Shaping a minibinder for a fission yeast glutathione S-transferase domain

How can a small protein cover an oily surface without stranding the polar groups scattered around it? That is the problem posed by the C-terminal domain of the putative glutathione S-transferase C1183.02 from Schizosaccharomyces pombe, where a mostly helical site mixes leucine, methionine and aromatic side chains with charged ones. All structures and outcomes here are computer predictions, and none has been measured.

Target sequence: NEVEEAEMLKWMCFINFDIVTPQNVRPWVGMFRGNIPYEEKPFKESATRAIDSLKIPNELVKDRTYLVGDRFTLADLFFGSLLRIFFNSIIDEKTRKELPHLTRYYITMFHQAKLETYFPLELPLTVT

Starting binder, 65 residues: MNNNLSDILKYLDNDDVPDDVLEEIQKFLSENYGIPIFESSSYSRERIRRVLRQIVITYKKIFGD

Predicted complex (target, then binder):
Amino acid sequence: NEVEEAEMLKWMCFINFDIVTPQNVRPWVGMFRGNIPYEEKPFKESATRAIDSLKIPNELVKDRTYLVGDRFTLADLFFGSLLRIFFNSIIDEKTRKELPHLTRYYITMFHQAKLETYFPLELPLTVT
Amino acid sequence: MNNNLSDILKYLDNDDVPDDVLEEIQKFLSENYGIPIFESSSYSRERIRRVLRQIVITYKKIFGD
């Protein structure tokens, strides 16, 4: 409905403008993909900023299963897809313990997405 | 489809993008970026287009192009 659609858009805008900023993500993503040469300081600084920005959504999902209402929506597809990038690269076991609610949310959305959409078959968590 | 994210965004900026192009865009994003393919029976074509547009904008910010 229109209320749920508006709430979905608000979540996507928050994520897009407050979490996914070029300075937070491009250095470590570019280096991780091999698009730019690895440099330890900018990698660590951008990864740290990205992880710090995830502390807000970690608290926001503490008491909820889904972002909008009580069902899986396109907002969860958007955020889950984005979280896959972080969890498969810079979020290690120690960081997952620091982001427990977001980790639970991500794992839940990965399994839920397999039921409602096409999603990568493998659960992409870094092992170290 | 063998376009970059800027070309895909150009298609998604148009509200009259053909359904087969939208479907190819979803396949491309799934294969190259791991983005889930939306089940069309659950959402209108226009909602799918708008969400994909936001995803591409976000991914363009992340990956460059």
């Amino acid at each position: 409905n229109e209320v749920e659609e508006a709430e979905m858009l608000k979540w996507m805008c928050f994520i897009n403008f407050d979490i996914v900023t070029p300075q937070n993500v491009r250095p470590w993503v570019g280096m991780f993909r091999g698009n730019i040469p690895y440099e330890e300081k900018p990698f660590k600084e951008s990864a740290t900023r990205a992880i710090d920005s995830l502390k807000i959504p970690n608290e926001l999902v503490k008491d909820r299963t889904y972002l909008v209402g009580d069902r899986f929506t396109l907002a969860d597809l958007f955020f889950g897809s984005l979280l896959r990038i972080f969890f498969n690269s810079i979020i290690d076991e120690k960081t997952r313990k620091e982001l427990p609610h977001l980790t639970r949310y991500y794992i839940t959305m990965f399994h839920q997405a397999k039921l409602e959409t096409y999603f990568p078959l493998e659960l992409p968590l870094t092992v170290t | 489809m063998n376009n970059n994210l800027s070309d895909i965004l150009k298609y998604l900026d148009n509200d009259d993008v053909p359904d087969d192009v939208l479907e190819e865009i979803q396949k491309f994003l799934s294969e190259n970026y791991g983005i889930p393919i939306f089940e069309s029976s659950s959402y209108s074509r226009e909602r799918i287009r708008r969400v994909l547009r936001q995803i591409v904008i976000t991914y363009k910010k992340i990956f460059g192009d």

The binder initially lays its third helix across the target's Met12, Val20, Val29, Phe78 and Ile85, while the preceding loop reaches the target's Leu74, Leu77 and Tyr118. Each variant makes one mutation in the binder and is compared with the best design so far.

The first mutation is Q54I, in the third helix, where Gln54 only grazes the target's Phe78. The variant is predicted to bind more tightly, and Q54I is kept. The isoleucine rests against the target's Met12, plausibly a better partner for hydrocarbon than for an amide. The whole binder also shifts, bringing its Lys61 against the target's Val20 and rearranging loop contacts, so the gain may not be purely local.

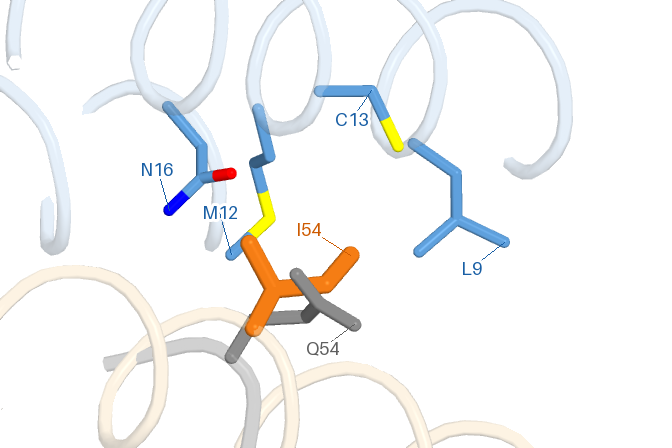
Q54I, with the old side chain in gray, the new one in orange and the target's Leu9, Met12, Cys13 and Asn16 in blue. In every panel, a dashed line is a polar contact in that particular model; a bond that most other predictions lack is treated as absent in the text.

At the end of that helix, Phe63 lies against the target's Val29, Arg33 and Ile85. F63L replaces its ring with a smaller, branched group. Predicted binding is weaker. No reliable pose emerges, so any explanation is tentative, but leucine may be too small to span these partners.

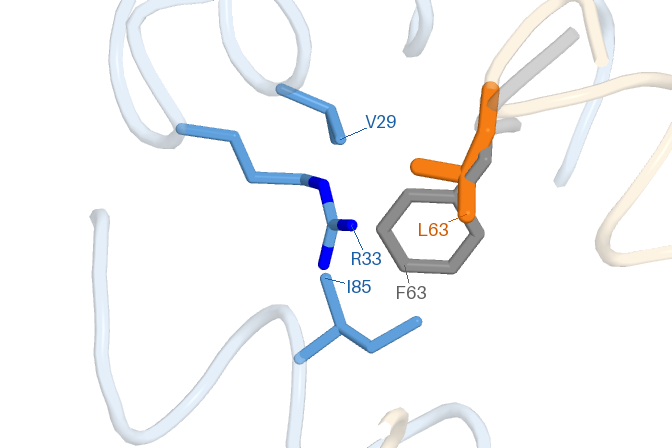
F63L beside the target's Val29, Arg33 and Ile85.

F63A cuts the same side chain back to a methyl group, removing the ring that meets those target residues. This variant also ranks lower. Its placement is again uncertain, though alanine would presumably leave much of the patch uncovered.

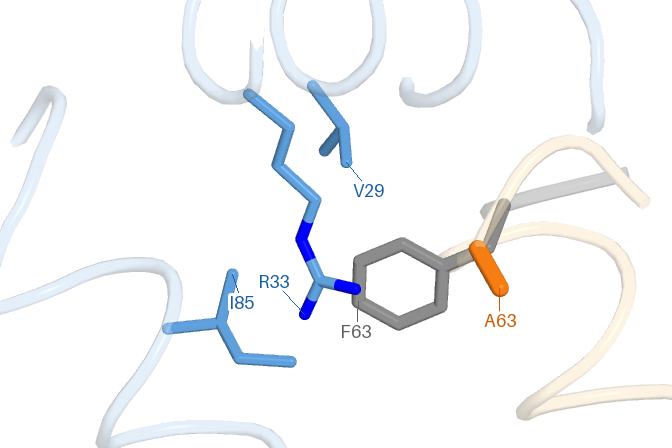
F63A with the target's Val29, Arg33 and Ile85.

In the second helix, Ser30 makes only glancing contact with the target's Tyr118, and S30F gives it an aromatic ring. The mutation is predicted to stabilize the complex and is carried forward. Phe30 now lies against that tyrosine, while the binder's Pro36 loses contact with it. A large nonpolar face probably covers the target's ring better than serine can.

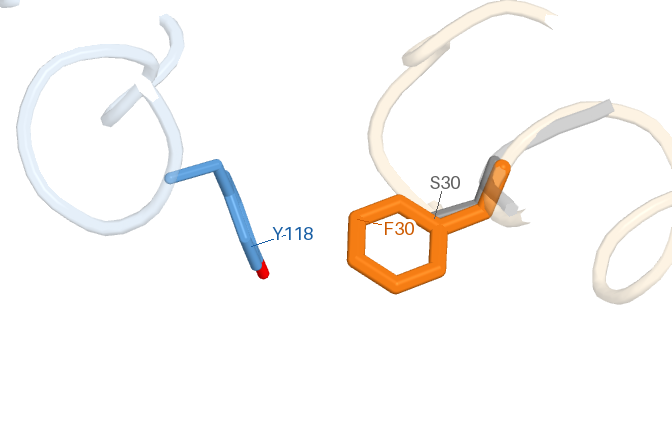
S30F next to the target's Tyr118.

F63I returns to the phenylalanine that spans the target's Val29, Arg33 and Ile85. The result is a far poorer predicted binder. Isoleucine retains only Arg33, and a backbone hydrogen bond between the binder's Lys60 and the target's Arg26 disappears. Together, the substitutions at position 63 suggest that nonpolar character is insufficient without the ring's reach and flat shape.

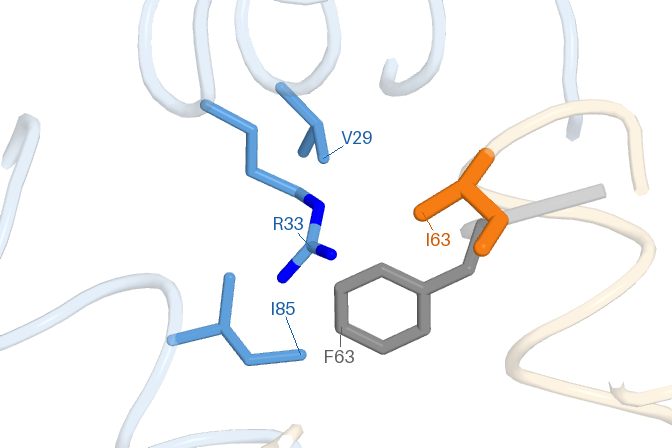
F63I among the target's Val29, Arg33 and Ile85.

Y59F removes the hydroxyl from Tyr59, a third-helix residue resting on the target's Ile85. The variant is predicted to bind more weakly. Phenylalanine keeps that contact, so packing does not explain the loss. The hydroxyl may matter, since Tyr59 hydrogen bonds to the backbone of the target's Ser81 in the starting design, but that bond is not evident in the best design so far.

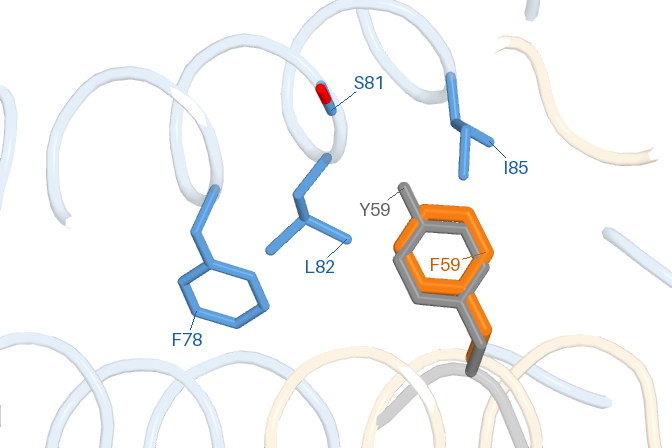
Y59F near the target's Phe78, Ser81, Leu82 and Ile85.

Early in the third helix, Arg47 touches the target's Glu5 and Met8 and forms a salt bridge with the glutamate. R47K offers a different positive group. Predicted binding is essentially unchanged, and arginine stays. Lysine still touches Glu5 but loses both the salt bridge and Met8, hinting that the charge pair contributes little.

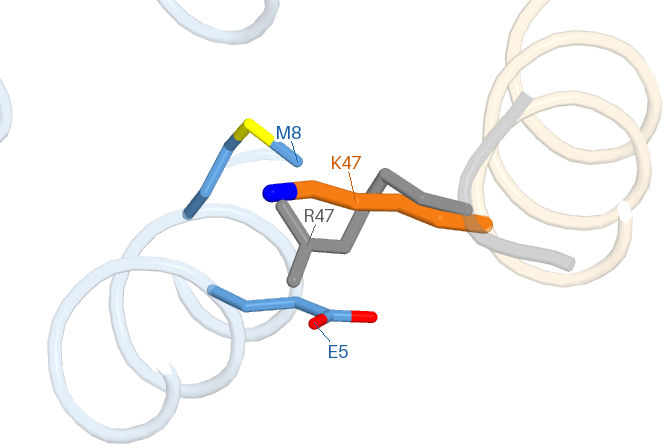
R47K with the target's Glu5 and Met8.

F30Y adds a hydroxyl to the binder's ring that covers the target's Tyr118. The variant ranks about level, so Phe30 remains. Tyrosine preserves the contact and also reaches the target's Pro120, while the binder's Lys61 loses the target's Pro22. The ring common to both residues seems to be what counts.

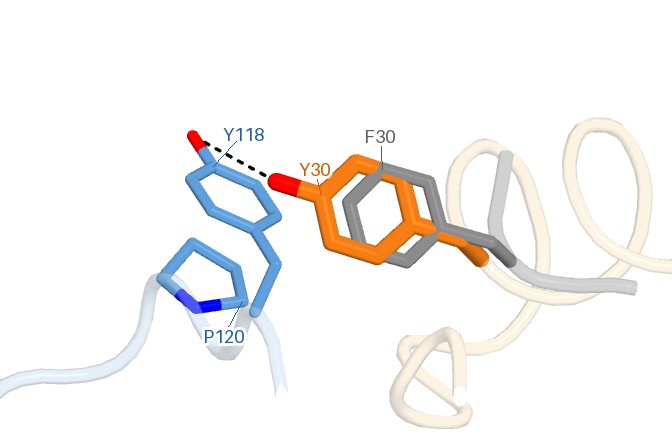
F30Y beside the target's Tyr118 and Pro120.

Ile62, late in the third helix, nestles among the target's Val20, Val25 and Val29. I62S makes it small and polar. This is predicted to destabilize the complex greatly. The binder can no longer be placed with confidence, but a likely cause is that serine neither fills the space between the valines nor finds a hydrogen-bond partner in their side chains.

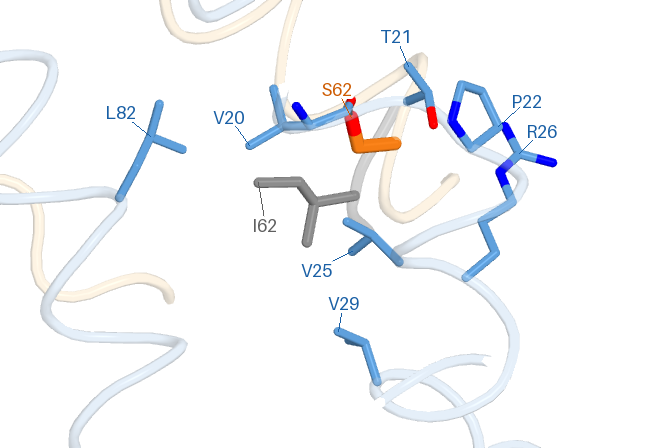
I62S with nearby target residues, including Val20, Val25 and Val29.

I54M puts a longer, unbranched side chain in place of the isoleucine on the target's Met12. Predicted binding is weaker. Methionine actually touches more, adding the target's Asn16 and Phe78, although the binder's Lys61 loses the target's Pro22. Extra contacts need not mean a better fit, and the more rigid isoleucine may simply cost less to hold in place.

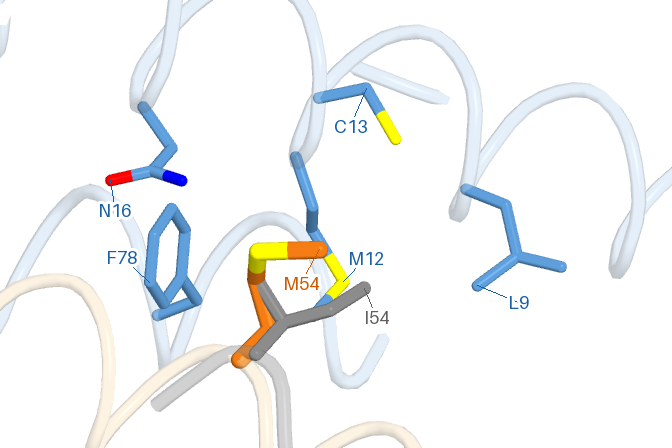
I54M near the target's Met12, Asn16 and Phe78.

One helical turn away, Ile57 just brushes the target's Asn16. I57Q exchanges its hydrocarbon for an amide. The variant is a better predicted binder and becomes the best design so far. Glutamine also only skims Asn16, so the contacts give no clear reason. A polar group may be more comfortable at this edge, beside a polar neighbor.

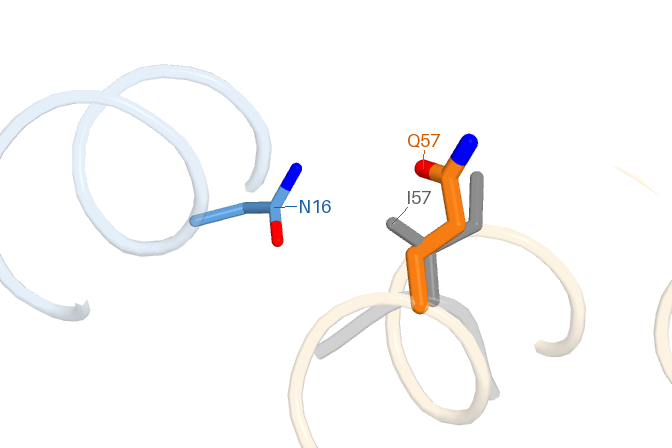
I57Q next to the target's Asn16.

I48V shortens Ile48, a third-helix residue with no consistent target contact. The ranking hardly moves, and isoleucine is retained. Valine makes no lasting contact either, as befits a modest change outside the binding surface.

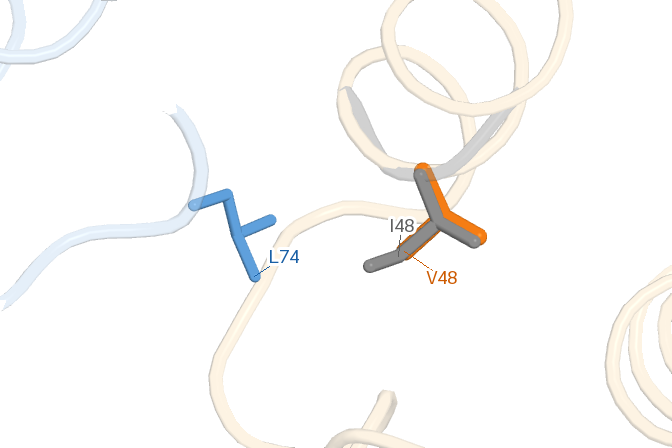
I48V with the target's Leu74.

In the same helix, Val51 sits against the target's Met12 and Leu74, and V51A trims it. The variant ranks higher, and the mutation is adopted. Alanine keeps Met12 and gives up Leu74, while the binder's Tyr43 gains a hydrogen bond to the backbone of that leucine. The smaller side chain may let its neighbors settle closer, and alanine also favors a helix more than valine does.

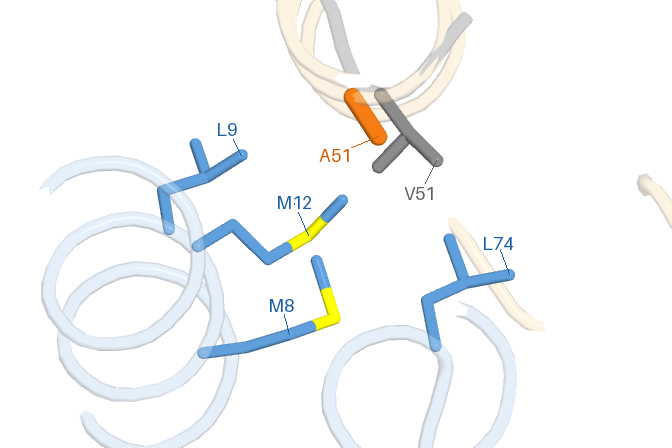
V51A among the target's Met8, Leu9, Met12 and Leu74.

Besides making that hydrogen bond, the loop residue Tyr43 lies against the target's Glu5, Met8 and Leu74. Y43E substitutes a carboxylate for its ring. Predicted binding is much weaker. The glutamate ends up near the target's Glu2, the pose changes, and the binder's Pro36 leaves the target's Leu77. Lost packing, the missing hydrogen bond and repulsion between like charges probably all contribute.

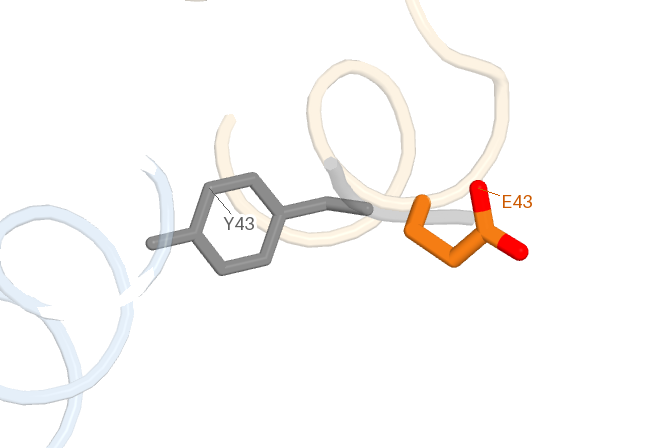
Y43E, with the old binder laid onto the new pose and no target residue close enough to draw.

In the same loop, Phe38 bridges the target's Leu74 and Leu77. F38M offers a flexible nonpolar replacement. The variant ranks far lower. Methionine holds only Leu74; elsewhere, the binder's Ile54 loses the target's Cys13, and its Tyr59 regains the hydrogen bond to the target's Ser81. A broad ring appears better able to cover both leucines.

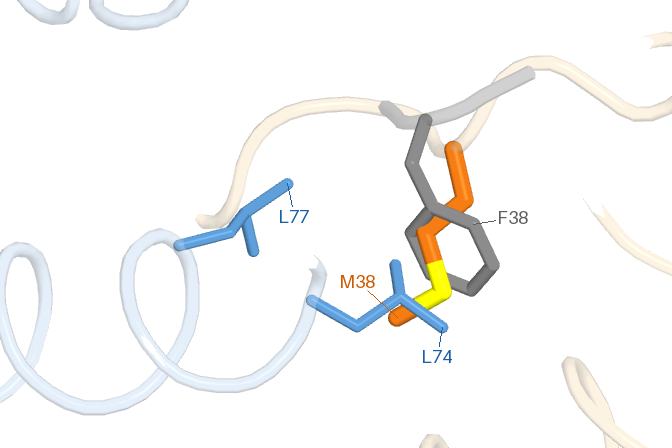
F38M against the target's Leu74 and Leu77.

F38E places a negative charge where the phenylalanine meets those leucines. This too is predicted to destabilize the complex severely. The binder shifts, and its glutamate forms a salt bridge with the target's Arg71 but also approaches the target's Glu5. The new charge pair apparently cannot make up for lost leucine contacts and a like-charged neighbor.

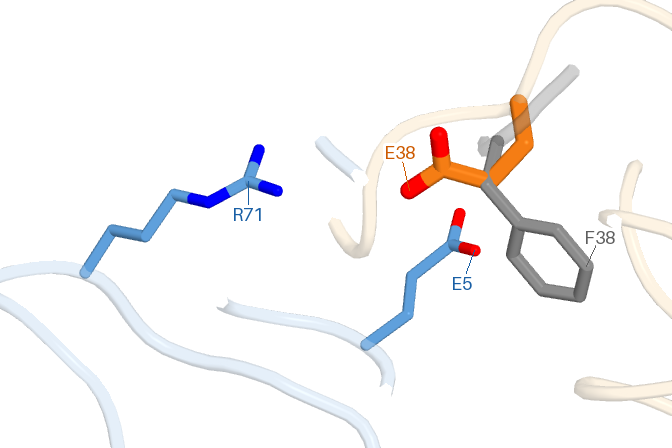
F38E near the target's Glu5 and Arg71, with the old binder laid onto the new pose.

The adjacent loop residue, Ile37, has no persistent target contact at this stage. I37D makes it acidic. Predicted binding stays about the same, and the mutation is not kept. Aspartate only grazes the target's Leu77, while other contacts are both gained and lost. Charge is probably tolerated here because this side chain, unlike Phe38, covers little of the target.

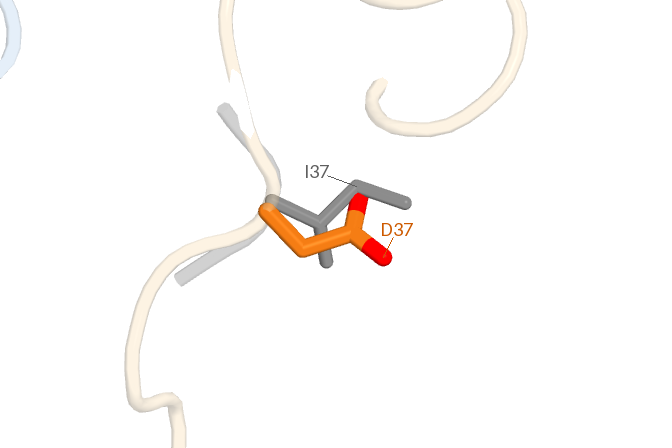
I37D, with no target residue close enough to draw.

R47M removes the charge from Arg47, which now touches the target's Glu5 and Leu9 and still forms its salt bridge with Glu5. The variant is predicted to bind more tightly and is kept. Methionine lies along the target's Glu5, Met8 and Leu9, though the binder's Gly34 loses a backbone hydrogen bond to the target's Arg84. Given the neutral result with lysine, nonpolar coverage seems more useful here than positive charge.

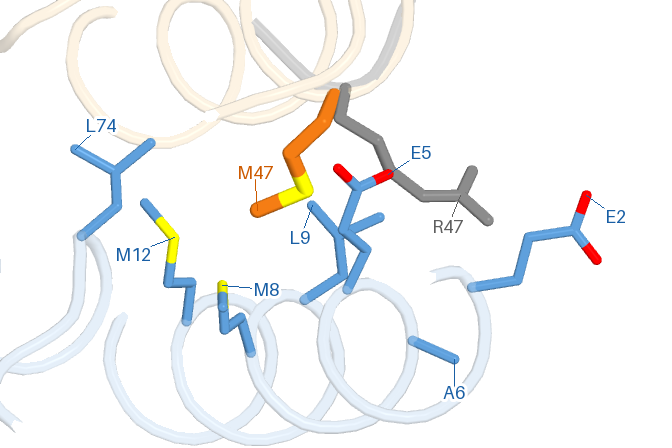
R47M with nearby target residues, including Glu5, Met8 and Leu9.

This last variant is the best overall. It combines S30F, R47M, V51A, Q54I and I57Q, and its predicted binding is far stronger than that of the starting design. In its confidently modelled interface, the binder's Gln57, Thr58 and Lys61 all hydrogen bond to the target's Asn16.

Final binder: MNNNLSDILKYLDNDDVPDDVLEEIQKFLFENYGIPIFESSSYSREMIRRALRIIVQTYKKIFGD

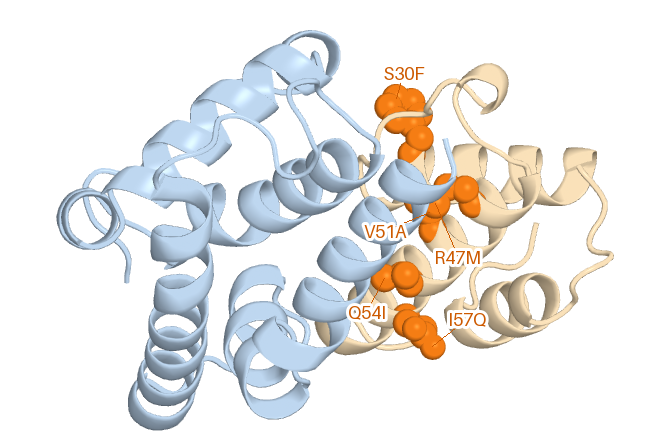
The final complex, with the target in pale blue, the binder in pale orange and the side chains that differ from the start as orange spheres.

For this target, the predictions favor nonpolar side chains of particular shapes. The binder's loop needs Phe38 across the target's Leu74 and Leu77, and Tyr43 against the target's Met8 and Leu74. At the far end of the third helix, Ile62 fills the target's valine cluster, Phe63 spans its Val29, Arg33 and Ile85, and tyrosine is preferred to phenylalanine at binder position 59. Either of those rings suits binder position 30, over the target's Tyr118. Along the target's Met8, Leu9 and Met12, the preferred binder residues are methionine at 47, a small alanine at 51 and isoleucine at 54, with a polar glutamine at 57 beside the target's Asn16.

The predictions argue against swapping the rings at binder positions 38 and 63 for aliphatic groups, putting glutamate at 38 or 43, or making 62 small and polar. Positions 37 and 48 tolerate the changes tried. An added contact or salt bridge is not in itself a predicted gain; what seems to matter is how well each side chain fits the surface beneath it.